# Shaping a minibinder for a LuxR-related regulator

The starting design is a 78-residue minibinder that lays two helices against a LuxR C-terminal-related transcriptional regulator from Bradyrhizobium lablabi.

Target sequence: MLAASELTAREKKLLRRMALGRSDYEIAIQIGGTEARIATQRLRLLRKLNIHSEGEIVDAAARLAPRARQSALS

Starting design: MTIEELEAKIAEKRAEYDKIQAIHDEYHEALQSGKLSPEDHDKYKEQKAKADAIIDRLDRQKKKLEKELAKKKAEAAA

Co-folded model of the target and the binder:
């Protein structure tokens, strides 16, 4: 199981928004890019983390991209 | 090109992609900040667009190499 230090800042932002159920369109607006690029990056991230289900996405976001410090900044 | 050479080149493209993506994200954050002068806003918008084009090119190049790698691995297994 890989540590959070192996995720880029963008990968963490993407993972959090995936866990929140945001569309690729919304994510592209929020973190930059296009719908198509977000779709590609989502698949690449899931492959990197070896994730196969939606439940795993939520668990991975909580472990690897915790919101506690991010909500203090938002 | 050998399997090892393809794998090395794919890794190079991924590393470049990630580097340019980080630069793009810095420009994106600046553009979203609402703190740029009109001149800086136009400059950052143009630089972000250039980064977008590079990212798309690197992604296409990497995907082409990945297809070649998959084909070569299938041939080696046959």
């Amino acid at each position: 199981m890989l540590a959070a230090s192996e995720l880029t800042a963008r990968e963490k932002k993407l993972l959090r928004r995936m866990a929140l159920g945001r569309s690729d369109y919304e994510i592209a607006i929020q973190i930059g890019g296009t719908e198509a690029r977000i779709a590609t990056q989502r698949l690449r991230l899931l492959r990197k983390l070896n994730i196969h289900s939606e439940g795993e996405i939520v668990d991975a976001a909580a472990r690897l991209a915790p919101r506690a410090r991010q909500s203090a900044l938002s | 090109m050998t399997i090892e050479e393809l794998e090395a080149k794919i890794a190079e493209k991924r590393a470049e992609y990630d580097k340019i993506q980080a630069i793009h994200d810095e420009y994106h954050e600046a553009l979203q900040s609402g703190k740029l002068s009109p001149e800086d806003h136009d400059k950052y918008k143009e630089q972000k667009a250039k980064a977008d084009a590079i990212i798309d090119r690197l992604d296409r190049q990497k995907k082409k190499l990945e297809k070649e790698l998959a084909k070569k691995k299938a041939e080696a297994a046959a």

The binder's first helix runs past target R10, K13, Q41, R44 and the stretch from Q30 to G32, while its second meets target R37. All structures here are models, and all effects on binding are computed from them rather than measured. Each variant is compared with the parent, the best design so far.

## 1. D25E/I55G

Q: Binder D25 forms a salt bridge with target R10, and I55 packs against target R37. Could D25E/I55G tighten the predicted hold?

A: No, the hold looks far looser, and no reliable pose emerges. Glycine removes the packing side chain and may weaken the second helix, while the longer glutamate may misplace the charge.

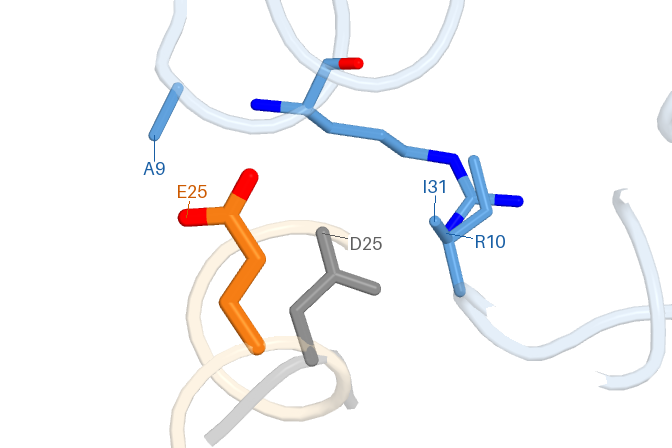
D25E overlaid on the parent's pose near target R10, with the old side chain gray, the new one orange and target residues blue. Here and below, any dashes link polar atoms that lie close in one sampled model; only those that persist from model to model count as bonds in the text.

## 2. R14Q/I55V

Q: Binder R14 rests on target R44, close to the like charges of R44 and K48, and I55 lies against target R37. Does R14Q/I55V improve, impair or maintain predicted binding?

A: It likely maintains it, so the parent stays. V55 still reaches R37, but Q14 has no lasting contact, and binder E29 loses its salt bridge to target K13. Reduced repulsion may offset these losses.

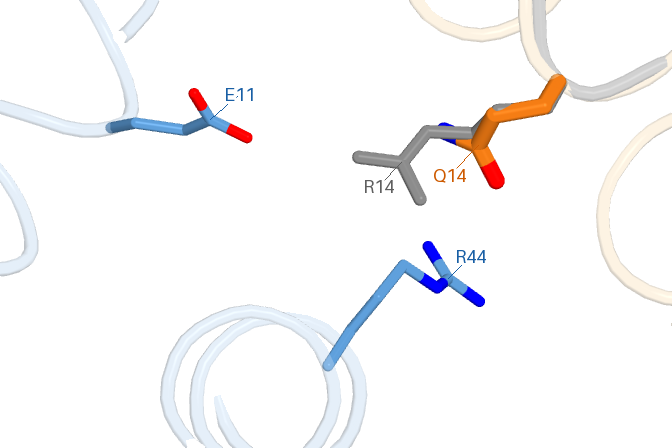
R14Q beside target E11 and R44.

## 3. R14M/K35E

Q: Binder R14 leans on target R44, while K35, in a loop, has no regular partner. Does R14M/K35E compromise predicted binding?

A: No, it is an improvement and becomes the parent. M14 keeps the packing on R44, probably without the repulsion arginine brought. E35 makes no lasting contact, though its negative charge could also suit this basic surface.

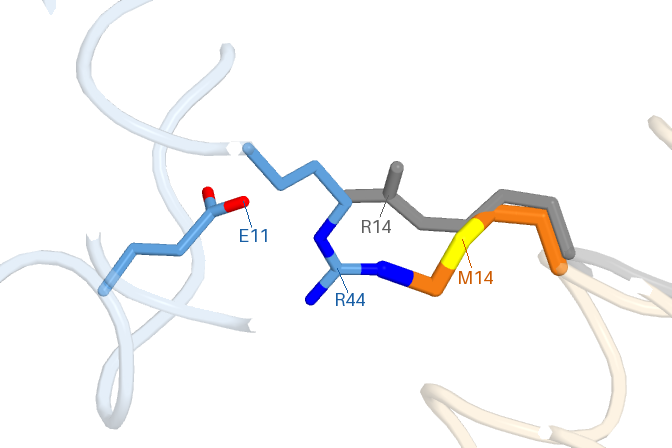
R14M near target E11 and R44.

## 4. Y17L/I55F

Q: Binder Y17 hydrogen-bonds to target Q41, and I55 sits against target R37. How does modelled binding shift, if at all, with Y17L/I55F?

A: It shifts downward. F55 still meets R37, but L17 falls out of contact and binder M14 leaves target R44. Leucine cannot replace tyrosine's hydrogen bond, which plausibly accounts for part of the loss.

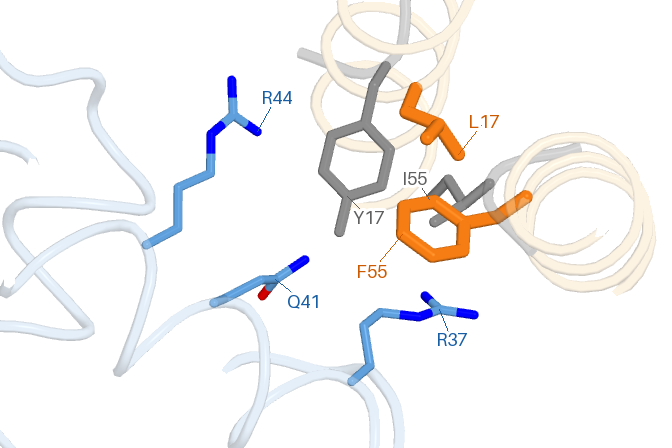
Y17L and I55F with target R37, Q41 and R44.

## 5. Y17D/Q21E

Q: Binder Y17 and Q21 both hydrogen-bond to target Q41, and Q21 also lies along target R10. Is Y17D/Q21E predicted to help or harm binding?

A: It harms it. E21 keeps both contacts and adds a salt bridge to R10, and binder E66 pairs with target R44. However, D17 seems too short to reach Q41, and the new charge pairs apparently do not compensate.

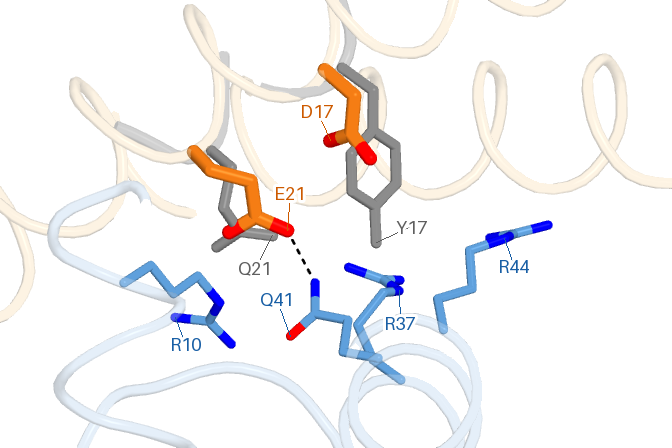
Y17D and Q21E among target R10, R37, Q41 and R44.

## 6. H28Y/E29D

Q: Binder H28 hydrogen-bonds to the backbone of target I29, Q30 and G32 and covers I31 and G32, while binder E29 only grazes target K13. Could H28Y/E29D give a tighter modelled hold?

A: Yes, a tighter hold, and both substitutions carry forward. Y28 keeps the packing and the backbone bond to target I29, while D29 forms a salt bridge with K13. The larger ring, the better-placed charge or both may be responsible.

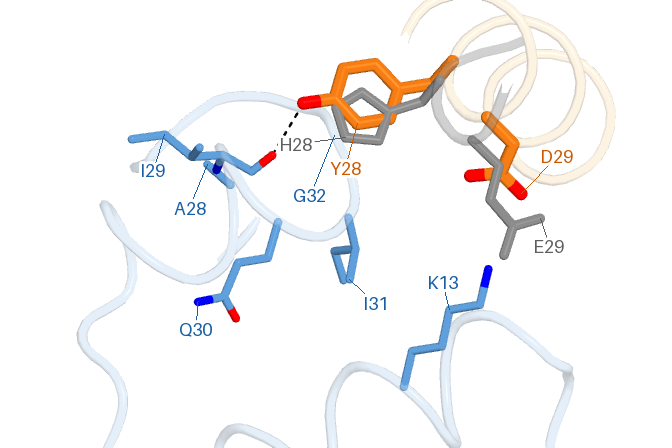
H28Y and E29D facing target K13 and A28 through G32.

## 7. Q21D/I55Y

Q: Binder Q21 spans target R10 and Q41, and I55 touches target R37. What is your estimate for Q21D/I55Y: improved, impaired or maintained binding?

A: Likely much impaired, with no dependable placement of the binder. Aspartate may be too short to serve both partners, and tyrosine may crowd R37.

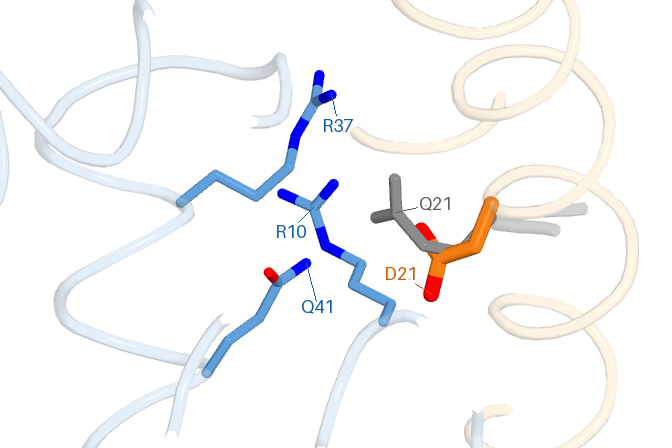
Q21D on the parent's pose, with target R10, R37 and Q41.

## 8. Y17F/D56S

Q: Binder Y17 bonds to target Q41, and D56 pairs with target R37. Is Y17F/D56S expected to compromise binding?

A: Yes, severely, and the model finds no convincing pose. Phenylalanine lacks the hydrogen-bonding hydroxyl, and serine lacks the charge. Earlier Y17 variants suffered less, which suggests that losing D56 adds to the damage.

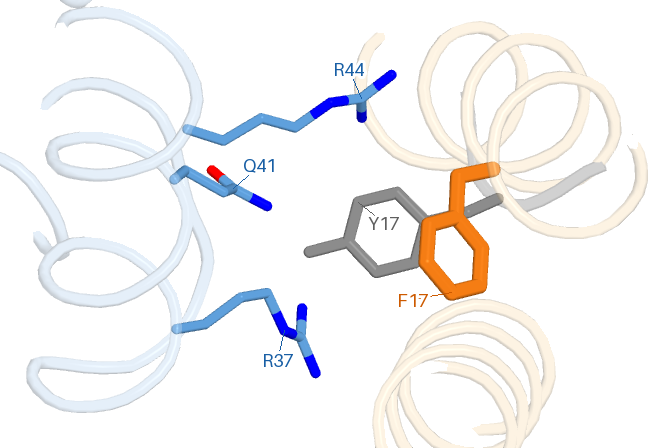
Y17F on the parent's pose, near target R37, Q41 and R44.

## 9. Q21Y/Y28S

Q: Binder Q21 contacts target R10 and Q41, while Y28 covers target I31 and G32 and bonds to the I29 backbone. Which way, if any, does Q21Y/Y28S move predicted binding?

A: Sharply downward, leaving the pose uncertain. A ring may not fit where glutamine does, and serine offers little of tyrosine's reach or packing surface.

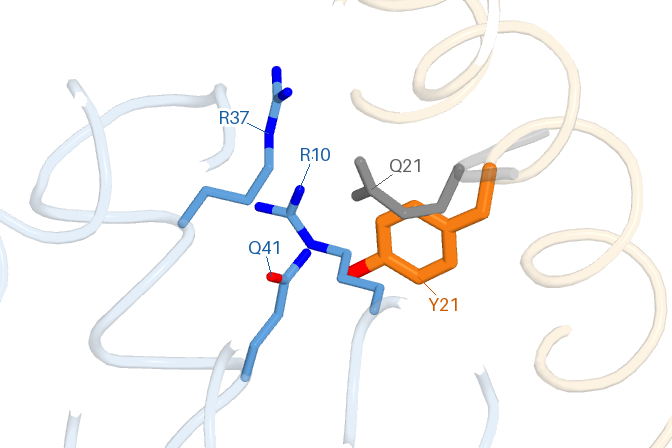
Q21Y on the parent's pose, beside target R10, R37 and Q41.

## 10. Q21D/D29E

Q: Binder Q21 lies between target R10 and Q41, and D29 pairs with target K13. Plainly, does Q21D/D29E help or harm modelled binding?

A: It harms it greatly, and no trustworthy pose results. Earlier parents docked with glutamate at binder position 29, so suspicion falls mainly on the shortened side chain at 21.

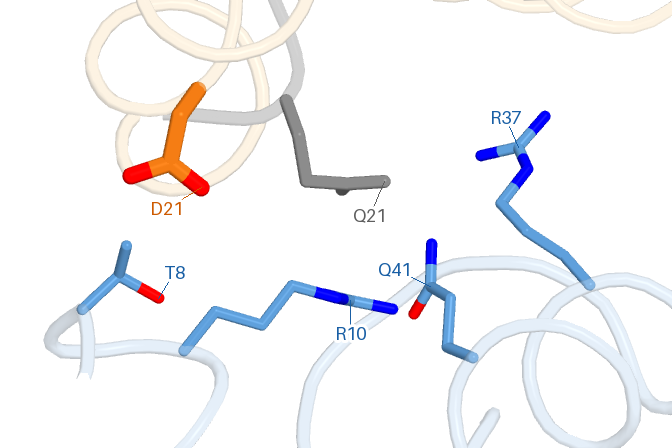
Q21D on the parent's pose, with target T8, R10, R37 and Q41.

## 11. I20Q/K62M

Q: Neither binder I20, on the first helix, nor K62, on the second, keeps regular contact with the target. Could I20Q/K62M tighten the computed hold?

A: Yes, and this variant becomes the parent. M62 packs against target R44, which gains salt bridges to binder D59 and E66 while leaving binder M14 and D18. Replacing lysine with a neutral, flexible chain plausibly lets R44 settle on the second helix. Q20 stays out of contact, and its share is unknown.

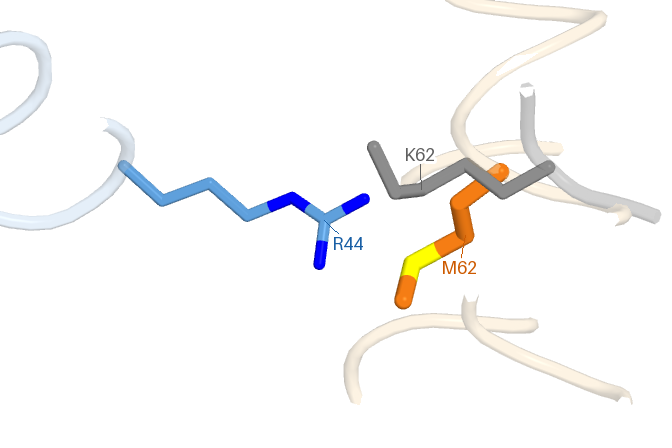
K62M next to target R44.

## 12. Q21N/D59I

Q: Binder Q21 meets target R10 and Q41, and D59 now pairs with target R44. Should Q21N/D59I improve, impair or maintain predicted binding?

A: It likely impairs it badly, and the pose shifts. N21 only brushes Q41, while I59 rests on target R37 and T40. Binder M14 and D18 regain R44, and Y17 meets T40, but binder Y17, H24 and D25 lose target Q41, G32 and R10, respectively. A shorter amide and a missing charge may together unseat the binder.

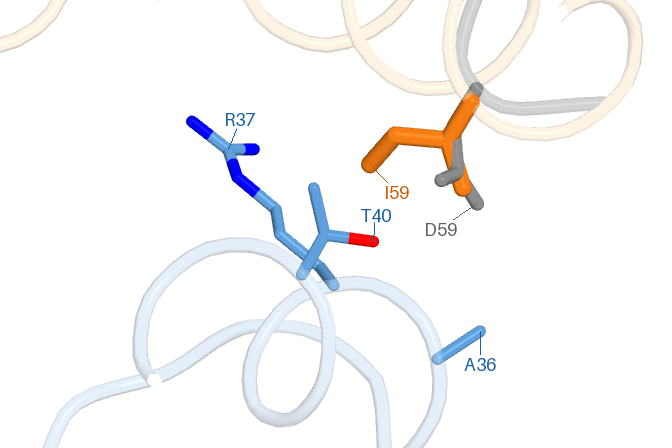
D59I near target A36, R37 and T40, with the parent overlaid on the variant's pose.

## 13. H41F/A53R

Q: Binder H41 and A53, both on the second helix, have no steady target partners. Does H41F/A53R compromise modelled binding?

A: No, it roughly matches the parent, which stays. Neither new side chain engages the target, presumably leaving the interface undisturbed.

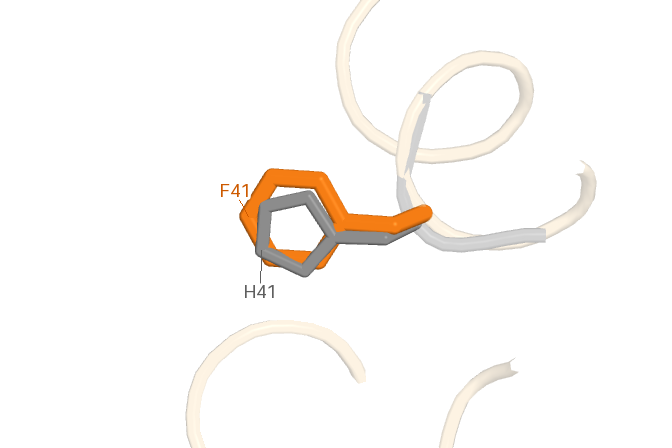
H41F, with no target residue close enough to draw.

## 14. K43Y/A53R

Q: Binder K43, like A53, sits on the second helix without a lasting target contact. How does predicted binding shift, if at all, with K43Y/A53R?

A: It hardly shifts, and the parent is kept. Y43 and R53 find no partners, so their chemistry probably matters little here.

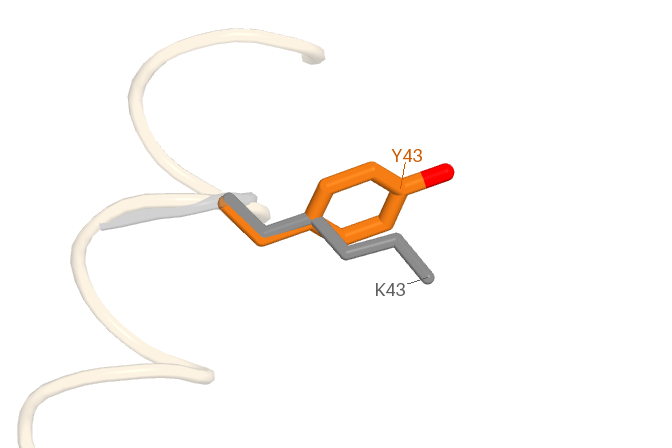
K43Y, with no target residue within drawing range.

## 15. A30G/H41F

Q: Binder A30, on the first helix, and H41 make no consistent target contact. Is A30G/H41F expected to help or harm binding?

A: Neither, really, so the parent stands. Both positions remain off the interface, and any cost of glycine to the helix does not show.

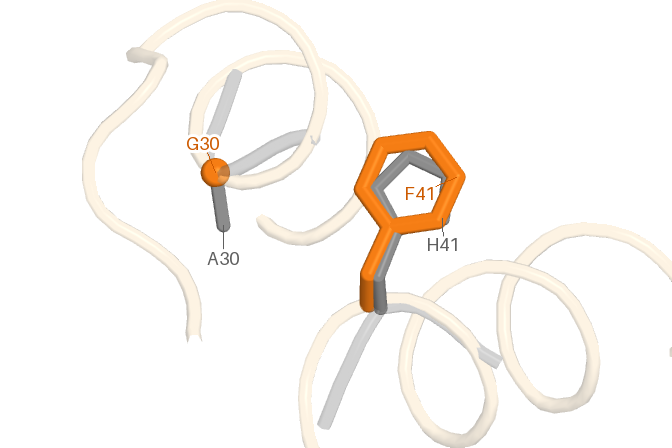
A30G and H41F, with no target residue near enough to show.

## 16. D25A/Y28I

Q: Binder D25 pairs with target R10, while Y28 bonds to the target I29 backbone and lies over I31 and G32. Could D25A/Y28I strengthen the predicted hold?

A: No, it looks far looser, with no credible pose. Alanine cannot form the salt bridge, and isoleucine offers neither a flat ring nor a side-chain hydrogen bond. Either loss could matter.

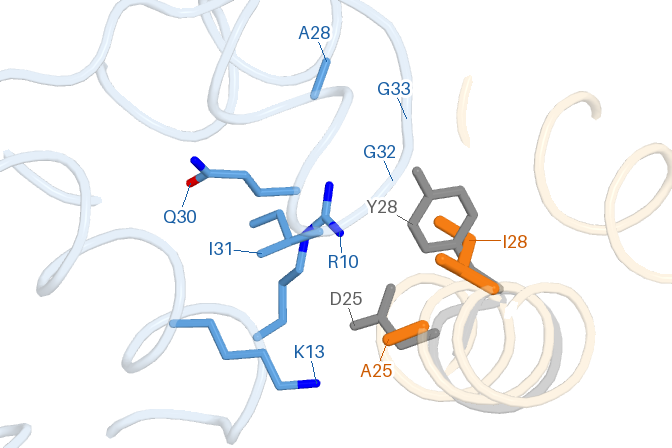
D25A and Y28I on the parent's pose, near target R10, K13 and Q30 through G33.

## 17. I55N/E66V

Q: Binder I55 presses on target R37, and E66 pairs with target R44. Does I55N/E66V improve, impair or maintain computed binding?

A: It likely impairs it heavily. The binder adopts a different pose, with N55 on target T8 and V66 skimming target I29 through G32. Losing both nonpolar packing and a charge pair probably frees the second helix from its site.

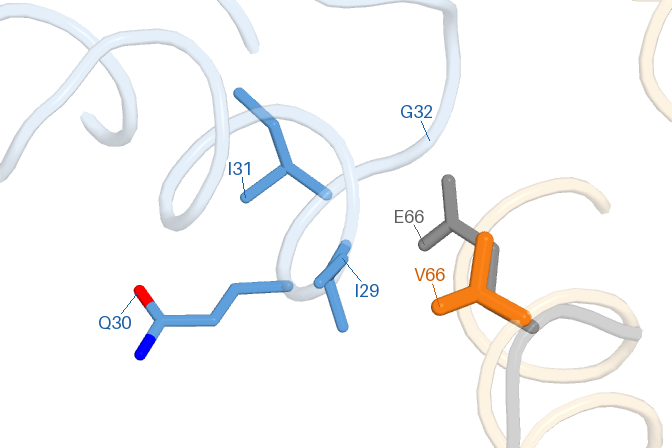
E66V near target I29 through G32, with the parent overlaid on the variant's pose.

## What this target wants

The best design is variant 11, which carries R14M/I20Q/H28Y/E29D/K35E/K62M. It has a confidently modelled interface and is predicted to bind far better than the start.

Final design: MTIEELEAKIAEKMAEYDKQQAIHDEYYDALQSGELSPEDHDKYKEQKAKADAIIDRLDRQMKKLEKELAKKKAEAAA

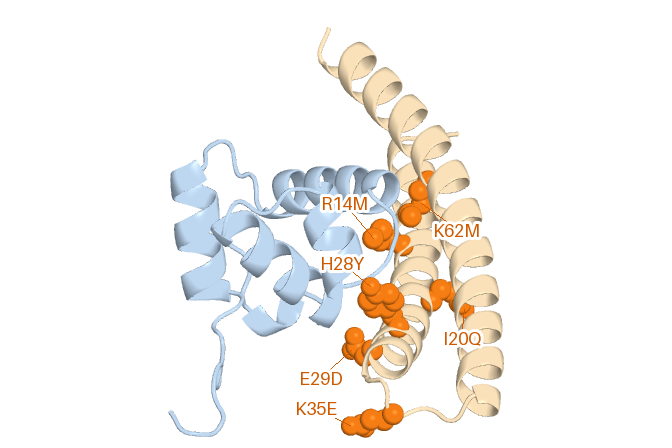
The final complex, with the target pale blue, the binder pale orange and the substituted side chains as orange spheres.

The predictions favor acidic side chains facing the target's basic ones: binder D25 for R10, D29 for K13, D52 and D56 for R37, and D59 and E66 for R44. They also favor nonpolar packing along the arginines, with binder I55 on R37 (valine appears tolerated) and M62 on R44.

Target Q41 is best served by hydrogen bonds from binder Y17 and Q21. Rings at binder H24 and Y28 cover target G32, with Y28 also packing on I31 and bonding to the I29 backbone. Binder D18 on target T8 and K63 on target T40 complete the interface.

The models argue against positive charge near target R44, and against shortening binder Q21, replacing Y17, giving up the ring at 28, removing the paired acids, or putting glycine, asparagine or a bulky ring at 55. Changes at binder positions 30, 41, 43 and 53 appear to offer little. Because every variant pairs two substitutions, these single-position preferences remain inferences.